User: The target is a DUF538 family protein from Tracheophyta.

Target sequence: MADQDLKKDAVVWKGPESLKQAISLLEEFKLPGGLLPLEEVIEVGYVKATGYMWITTAKKIEHNFAKIKKLVSYSTSIHGFLSDKKIAKLQGVKAKELLIWAPVGQIMADADDAVKSVHFKSFAGITKTFPTEAFALGE

Starting minibinder: VFFFLNYKQRKKIAFILVIILADEIDKLNGNAPEDEYLTVDLNDDDDVDVDIDVDELYKIAIELYKRLLSSQ

Modelled complex:
Amino acid sequence: MADQDLKKDAVVWKGPESLKQAISLLEEFKLPGGLLPLEEVIEVGYVKATGYMWITTAKKIEHNFAKIKKLVSYSTSIHGFLSDKKIAKLQGVKAKELLIWAPVGQIMADADDAVKSVHFKSFAGITKTFPTEAFALGE
Amino acid sequence: VFFFLNYKQRKKIAFILVIILADEIDKLNGNAPEDEYLTVDLNDDDDVDVDIDVDELYKIAIELYKRLLSSQ
């Protein structure tokens, strides 16, 4: 019920080529395209009026961002709200912090393009900041 | 002055402790990336949505603290 309400009037792309659409959406909003190194994408949806985006994949993946030495997991259902340089209320993404998987609730790029950092906000007011080049396509 | 720590506040503190201790261990082991820095906003009103209860989070924090001590 609530999920169907969030997806109302969405544009939907299906199949593995839909990953390109998700990457294009990130770049349209000034986010690095490498933030979502997904595989076996089933569909991508986007609601222009609200910024709601969802991605469905066939399997969970874990990706190691070598430049920041962080292991990140991506569930089969990822969703959040896109706005300029930001993904808010992010679900389906977790970062490994030794003994726990810490949920990533928000990702932000810096407001000034000259400052090339990406901020990963977990909960409880914790934010970690990394250089943007760590999240280029293919990293 | 009364200080009340409800479940939400205890879980927030426990989660912060786990993350800070994990970050410190990574630094000591050479697993910290260049230009990484961490900030904590104690006034943030976000609920901690992690599927680990507060007692388990504190047990994890104690384990990480023991690892930190043994690495010195």

Model: All structures and outcomes discussed here are computed predictions, not laboratory measurements.

User: The first mutant is Lys12Leu/Val40Tyr. The binder's helical Lys12 touches target Ala124, and its strand residue Val40 grazes Ala124, Gly125 and Ile126. What happens?

Model: It is predicted to bind more weakly than the starting design, which stays the reference. Leu12 touches target Phe123 and Ala124, and Tyr40 meets Ile126. The added hydrophobic contacts don't explain the decline.

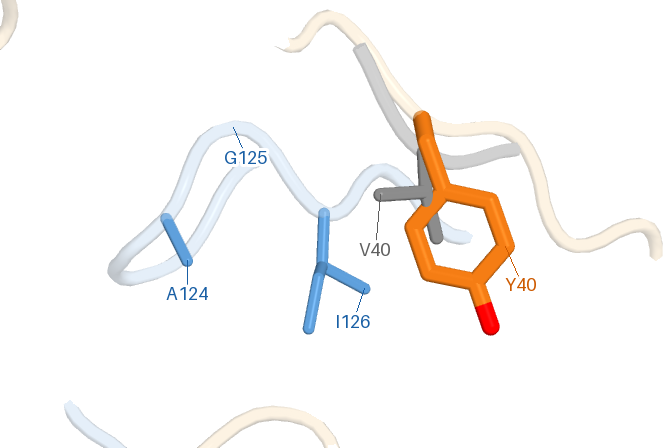
Val40Tyr near target Ala124, Gly125 and Ile126, with the old side chain gray, the new one orange and target residues blue. Throughout, dashed lines are the polar contacts of just the one model drawn; the description keeps to bonds found in a majority of the models.

User: What about Asp41Tyr? This loop aspartate forms a backbone hydrogen bond with target Gly125.

Model: The mutant scores below the reference. That bond survives, but binder Phe15 and Ile16 shift their contacts. A bulky ring may suit this spot near target Lys121 less than an acid does.

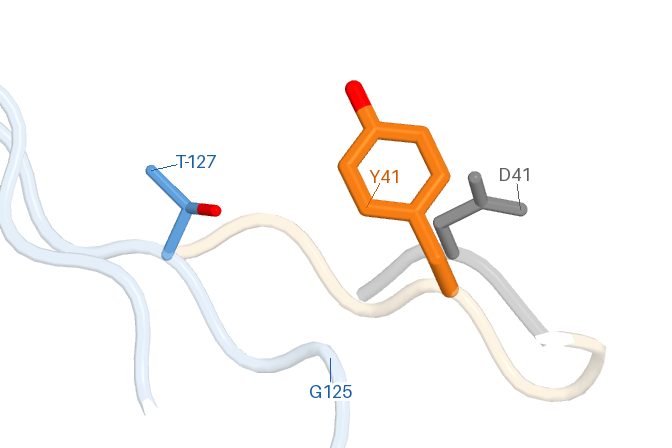
Asp41Tyr beside target Gly125 and Thr127.

User: In Ala22Leu/Glu36Leu, the alanine sits against target Glu97 and Leu98, while the loop glutamate pairs with Lys128 and touches Phe130.

Model: Binding is far less likely, by the model, which finds no reliable docking arrangement. Leucine may crowd the helix at position 22, though either mutation could be responsible.

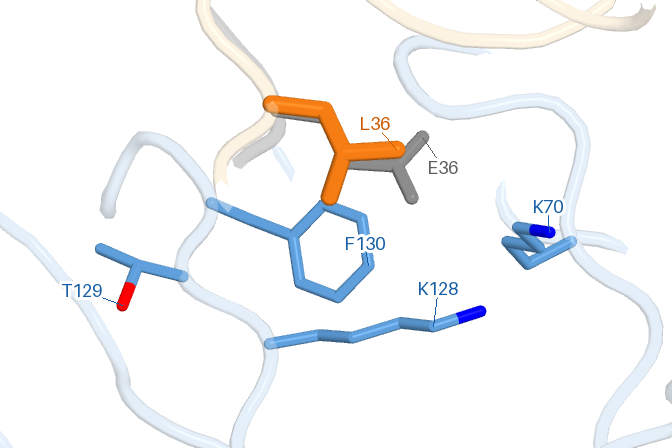
Glu36Leu with target Lys70, Lys128, Thr129 and Phe130.

User: And Asp44Asn? This loop residue makes a salt bridge to target Lys121 and touches Gly125.

Model: Predicted binding is about unchanged. Asn44 keeps the Gly125 contact without the salt bridge, so that charge pair seems dispensable.

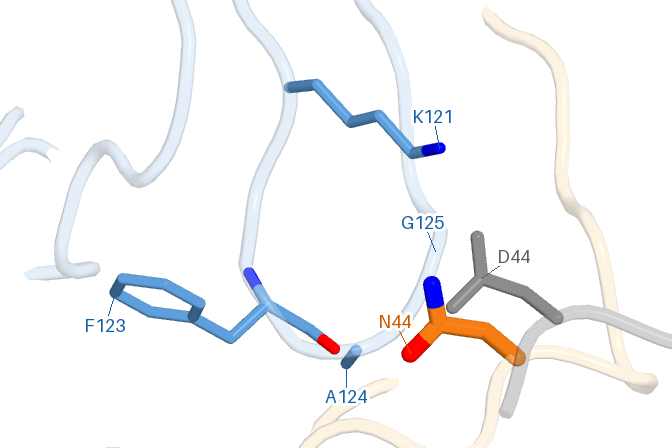
Asp44Asn near target Lys121, Phe123, Ala124 and Gly125.

User: How does Glu34Met/Asp41Glu fare? Glu34, in a loop, has no lasting partner, and Asp41 bonds to target Gly125.

Model: It scores level with the reference. Met34 reaches target Lys67 and Pro131. Glu41 keeps the backbone bond and takes over the Lys121 salt bridge from binder Asp44, perhaps an even trade.

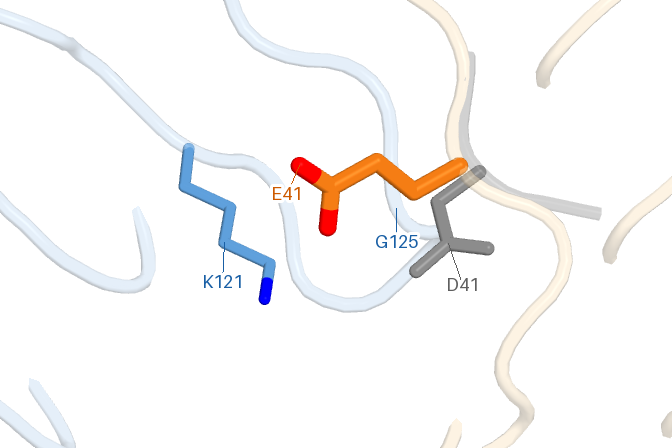
Asp41Glu with target Lys121 and Gly125.

User: Ile19Leu alters a first-helix residue lying against target Glu97 and Ile126.

Model: The model sees little difference. Leu19 adds target Ala102, while binder Phe15 loses Ile126, suggesting that similar hydrophobic side chains just redistribute the packing.

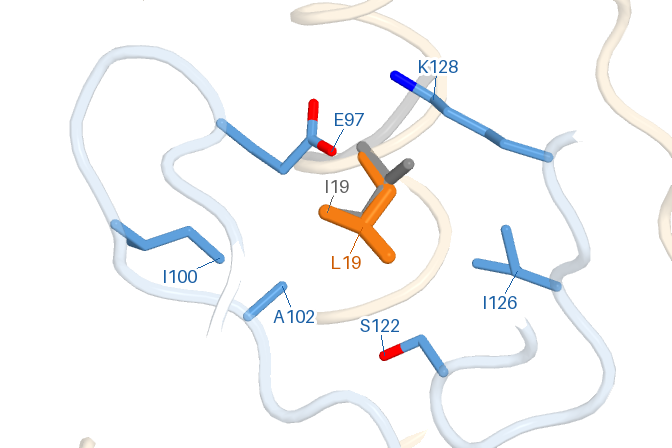
Ile19Leu among target Glu97, Ile100, Ala102, Ser122, Ile126 and Lys128.

User: What does Leu38His do? This strand leucine rests on target Ile126 and Lys128.

Model: It is expected to hurt. His38 retains Lys128 but loses Ile126, probably because a polar ring covers that hydrophobic side chain poorly.

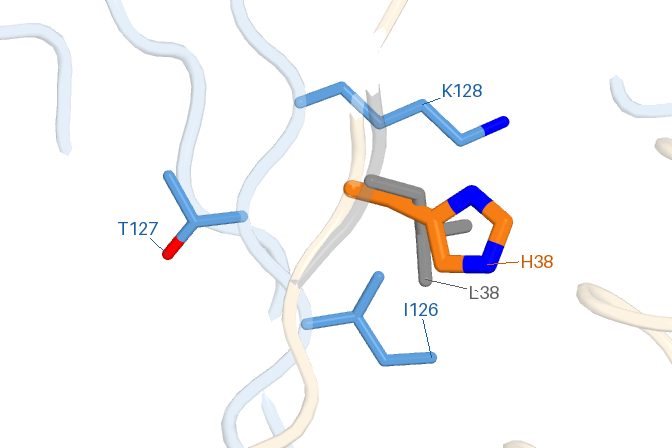
Leu38His beside target Ile126, Thr127 and Lys128.

User: Consider Phe15His/Arg67Tyr. Phe15 contacts target Ile100, Ala102, Ser122, Phe123 and Ile126, and Arg67, in the second helix, touches Leu99.

Model: This is a poorer predicted binder. His15 loses Ser122 and Ile126, and Tyr67 has no steady partner. Thinner hydrophobic packing is a plausible cause, at either position.

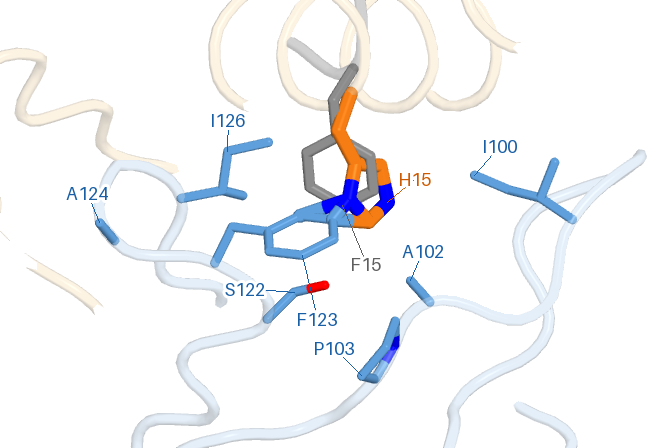
Phe15His among target Ile100, Ala102, Pro103, Ser122, Phe123, Ala124 and Ile126.

User: What about Glu24Ala? This first-helix glutamate has no consistent target contact.

Model: The mutant is predicted to bind more tightly and becomes the reference. Ala24 makes no contact either, but binder Glu36 gains a salt bridge to target Lys70, and binder Asp46 meets Phe123 and the Ala124 backbone. The effect looks indirect, perhaps through a steadier helix or less repulsion within an acidic binder.

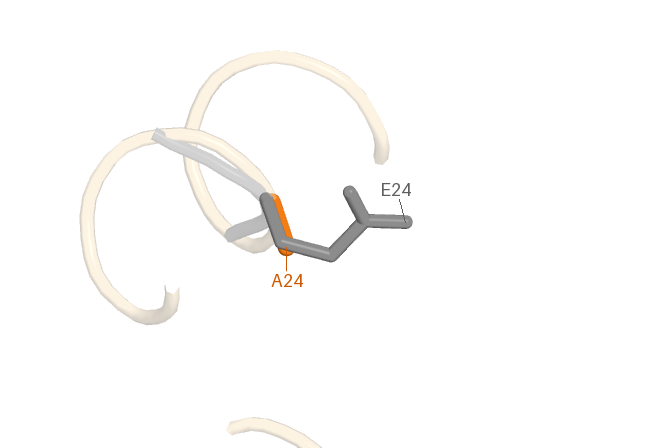
Glu24Ala, with no target residue close enough to draw.

User: Val50Asp changes a loop valine that sits on target Pro103 and Phe123.

Model: Predicted binding weakens. Asp50 only skims them, and binder Ile52 loses target Ile100. A carboxylate probably resists giving up water for this nonpolar surface.

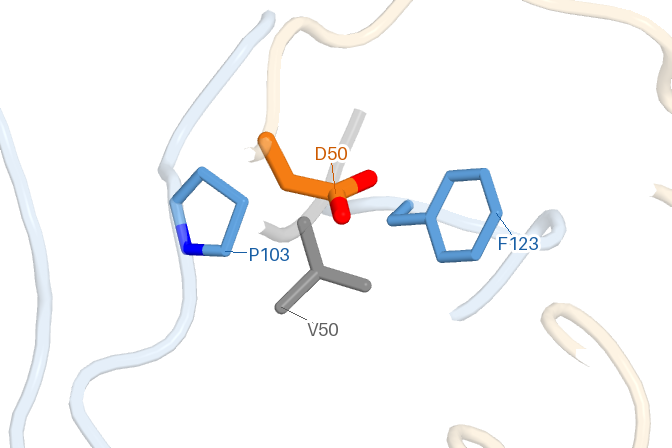
Val50Asp near target Pro103 and Phe123.

User: And Ile19Met/Glu36Ser? Ile19 touches target Glu97 and Ile126, while Glu36 pairs with Lys70 and Lys128 and contacts Phe130.

Model: The pair scores above the reference and is carried forward. Met19 adds target Ala102, and Ser36 keeps only Phe130, so its salt bridges appear unnecessary. Flexible methionine may fit better, but leucine also reached Ala102 without benefit, and the credit can't be assigned.

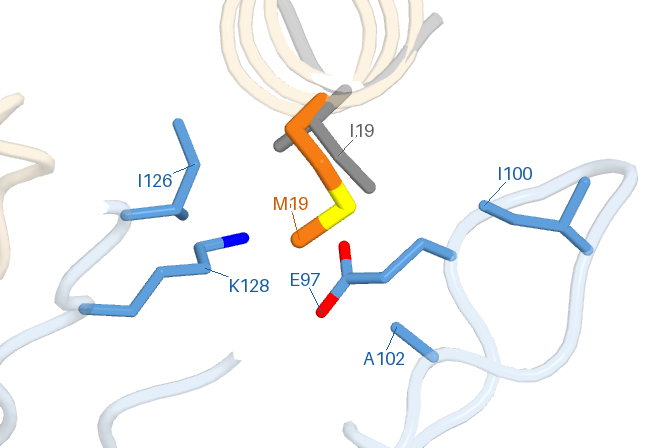
Ile19Met among target Glu97, Ile100, Ala102, Ile126 and Lys128.

User: In Asp26Thr/Thr39Leu, helical Asp26 pairs with target Lys70, close to the like-charged Glu97. Strand residue Thr39 bonds to Thr127 through the backbone.

Model: The combination is expected to hurt. Thr26 merely brushes target Leu98, and Leu39 preserves the backbone bond. The lost salt bridge may matter, as may leucine's weaker preference for strands.

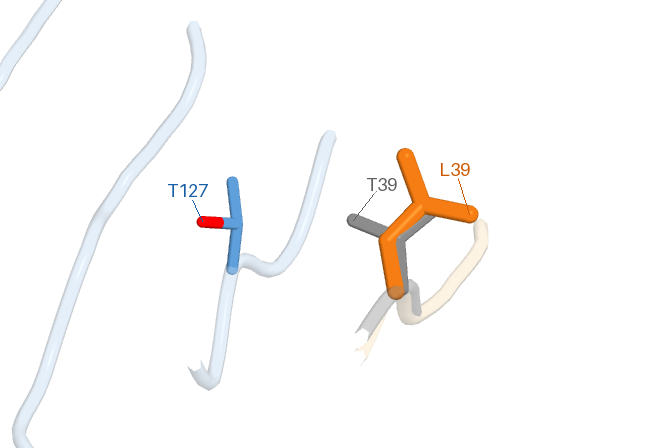
Thr39Leu beside target Thr127.

User: How about Asp35Asn/Asp44Leu? Loop residue Asp35 touches target Pro131, and Asp44 contacts Lys121, Ala124 and Gly125.

Model: It scores far below the reference. Asn35 stays on Pro131, but Leu44 disengages, and binder Phe15 loses target Phe123 and Ile126. Since asparagine was tolerated at 44, that loop may need polarity more than charge, though position 35 could contribute.

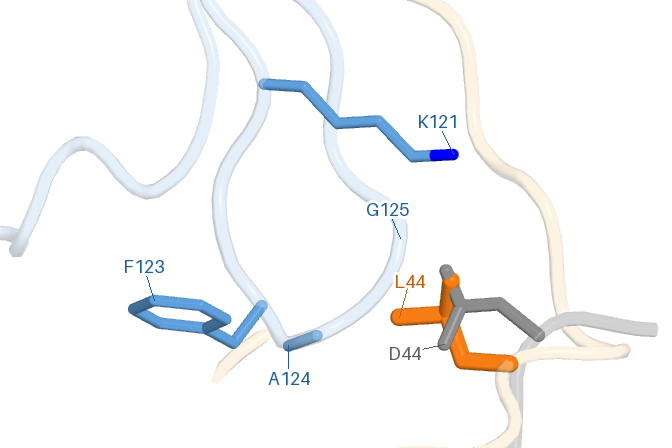
Asp44Leu near target Lys121, Phe123, Ala124 and Gly125.

User: What of Val40Ile? The valine now rests against target Ile126.

Model: Predicted binding holds steady. Ile40 lightly touches target Ala124, Gly125 and Ile126, so the extra carbon apparently adds no useful packing.

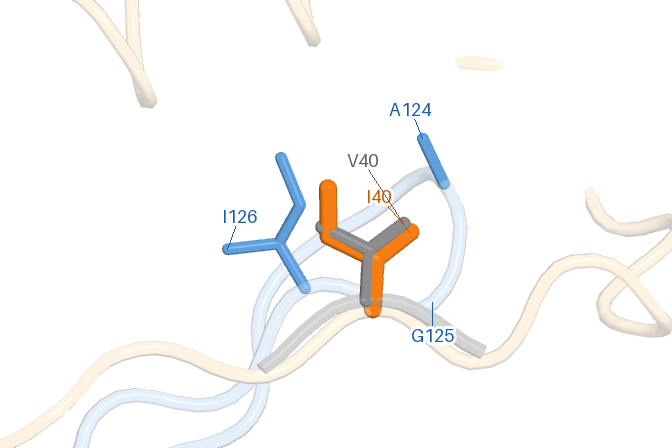
Val40Ile beside target Ala124, Gly125 and Ile126.

User: Asp35Met/Asp47Met replaces two loop acids, one on target Pro131 and the other grazing Phe123.

Model: It scores about the same. Met35 moves to target Val115 and Met47 to Lys89, while binder Pro33 and Asp49 lose contacts. Gains and losses may cancel.

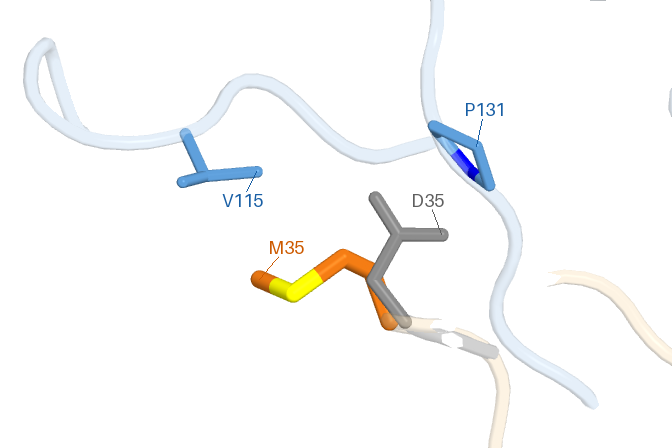
Asp35Met with target Val115 and Pro131.

User: And Phe15Pro/Ala22Glu? Phe15 lies against target Ile100, Ser122, Phe123 and Ile126, and Ala22 against Glu97 and Leu98.

Model: This is a much poorer predicted binder, with no dependable placement on the target. Proline removes the aromatic ring and could break the helix, while Glu22 would bring bulk and negative charge beside target Glu97. Either might suffice.

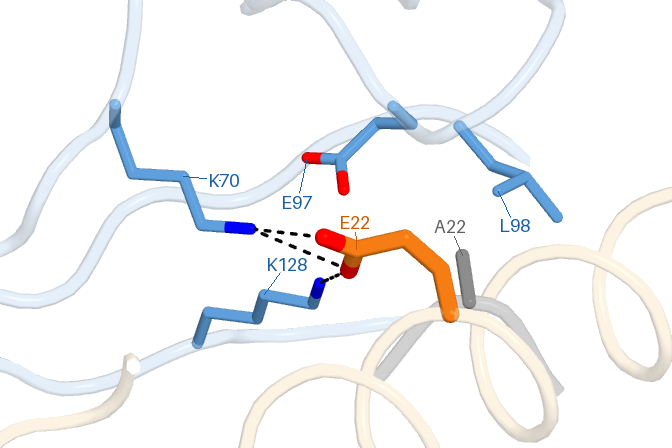
Ala22Glu with target Lys70, Glu97, Leu98 and Lys128.

User: In Asp23Tyr/Ile60Val, Asp23 forms a salt bridge with target Lys128, and second-helix Ile60 touches Leu99 and Ile100.

Model: The prediction hardly moves. Tyr23 only brushes Lys128, and Val60 keeps both partners. This salt bridge seems expendable too, and a smaller hydrophobic residue appears sufficient at 60.

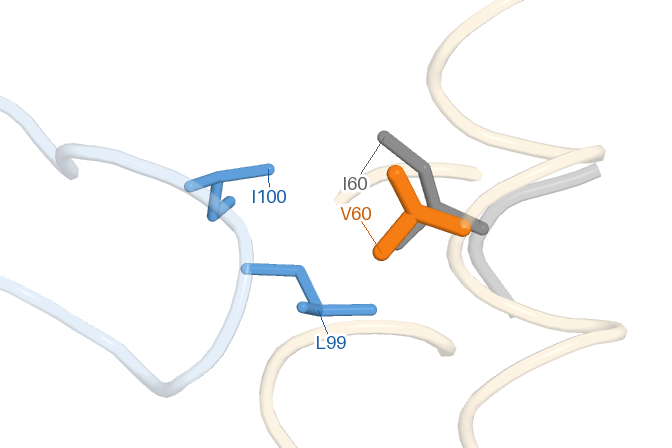
Ile60Val beside target Leu99 and Ile100.

User: What about Ile16Arg/Pro33Arg? Helical Ile16 contacts target Ala124 and Ile126, and loop residue Pro33 touches Ile68, Phe130 and Pro131.

Model: The mutant is predicted to bind more tightly and replaces the reference. Arg16 keeps both contacts and hydrogen-bonds to the target's Ala124 backbone. Arg33 gives up Phe130 but bonds to the target's Lys67 backbone and pairs with Glu133. Arginine's long stem can pack while its tip makes polar bonds, which may help at either site or both.

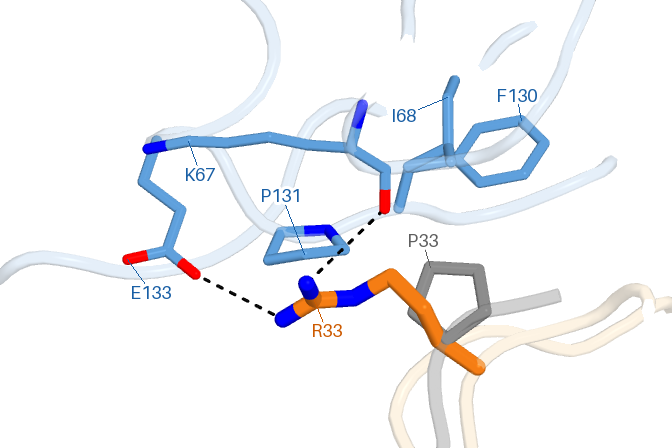
Pro33Arg with target Lys67, Ile68, Phe130, Pro131 and Glu133.

User: Which design is best overall?

Model: That one, combining Ile16Arg/Ile19Met/Glu24Ala/Pro33Arg/Glu36Ser. It scores far above the start, with a confidently predicted interface.

Final sequence: VFFFLNYKQRKKIAFRLVMILADAIDKLNGNAREDSYLTVDLNDDDDVDVDIDVDELYKIAIELYKRLLSSQ

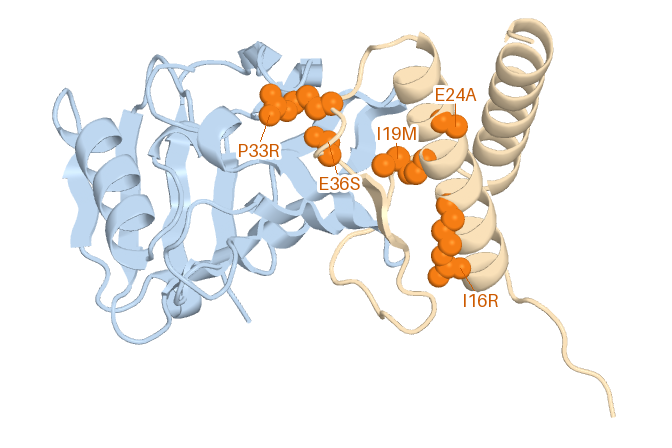
The final complex, with the target pale blue, the binder pale orange and side chains that differ from the start as orange spheres.

User: What does this target want from a binder?

Model: The predictions favor hydrophobic cover for target Leu98, Leu99, Ile100, Pro103, Phe123 and Ile126. The binder supplies it with aromatic Phe15, aliphatic Leu38 and Val50, methionine or a similar side chain at 19, and its second helix. Binder positions 37, 39 and 41 pair through the backbone with target Thr129, Thr127 and Gly125.

Ala24 is favored on its own, whereas Arg16 with Arg33, and Met19 with Ser36, are supported only as pairs. Salt bridges from binder positions 23, 36 and 44 look optional, but Asp26's may be worth keeping.

The model argues against histidine at 38, aspartate at 50 and tyrosine at 41. Less certainly, because the evidence comes from double mutants, it disfavors replacing Phe15, enlarging Ala22 or making position 44 hydrophobic.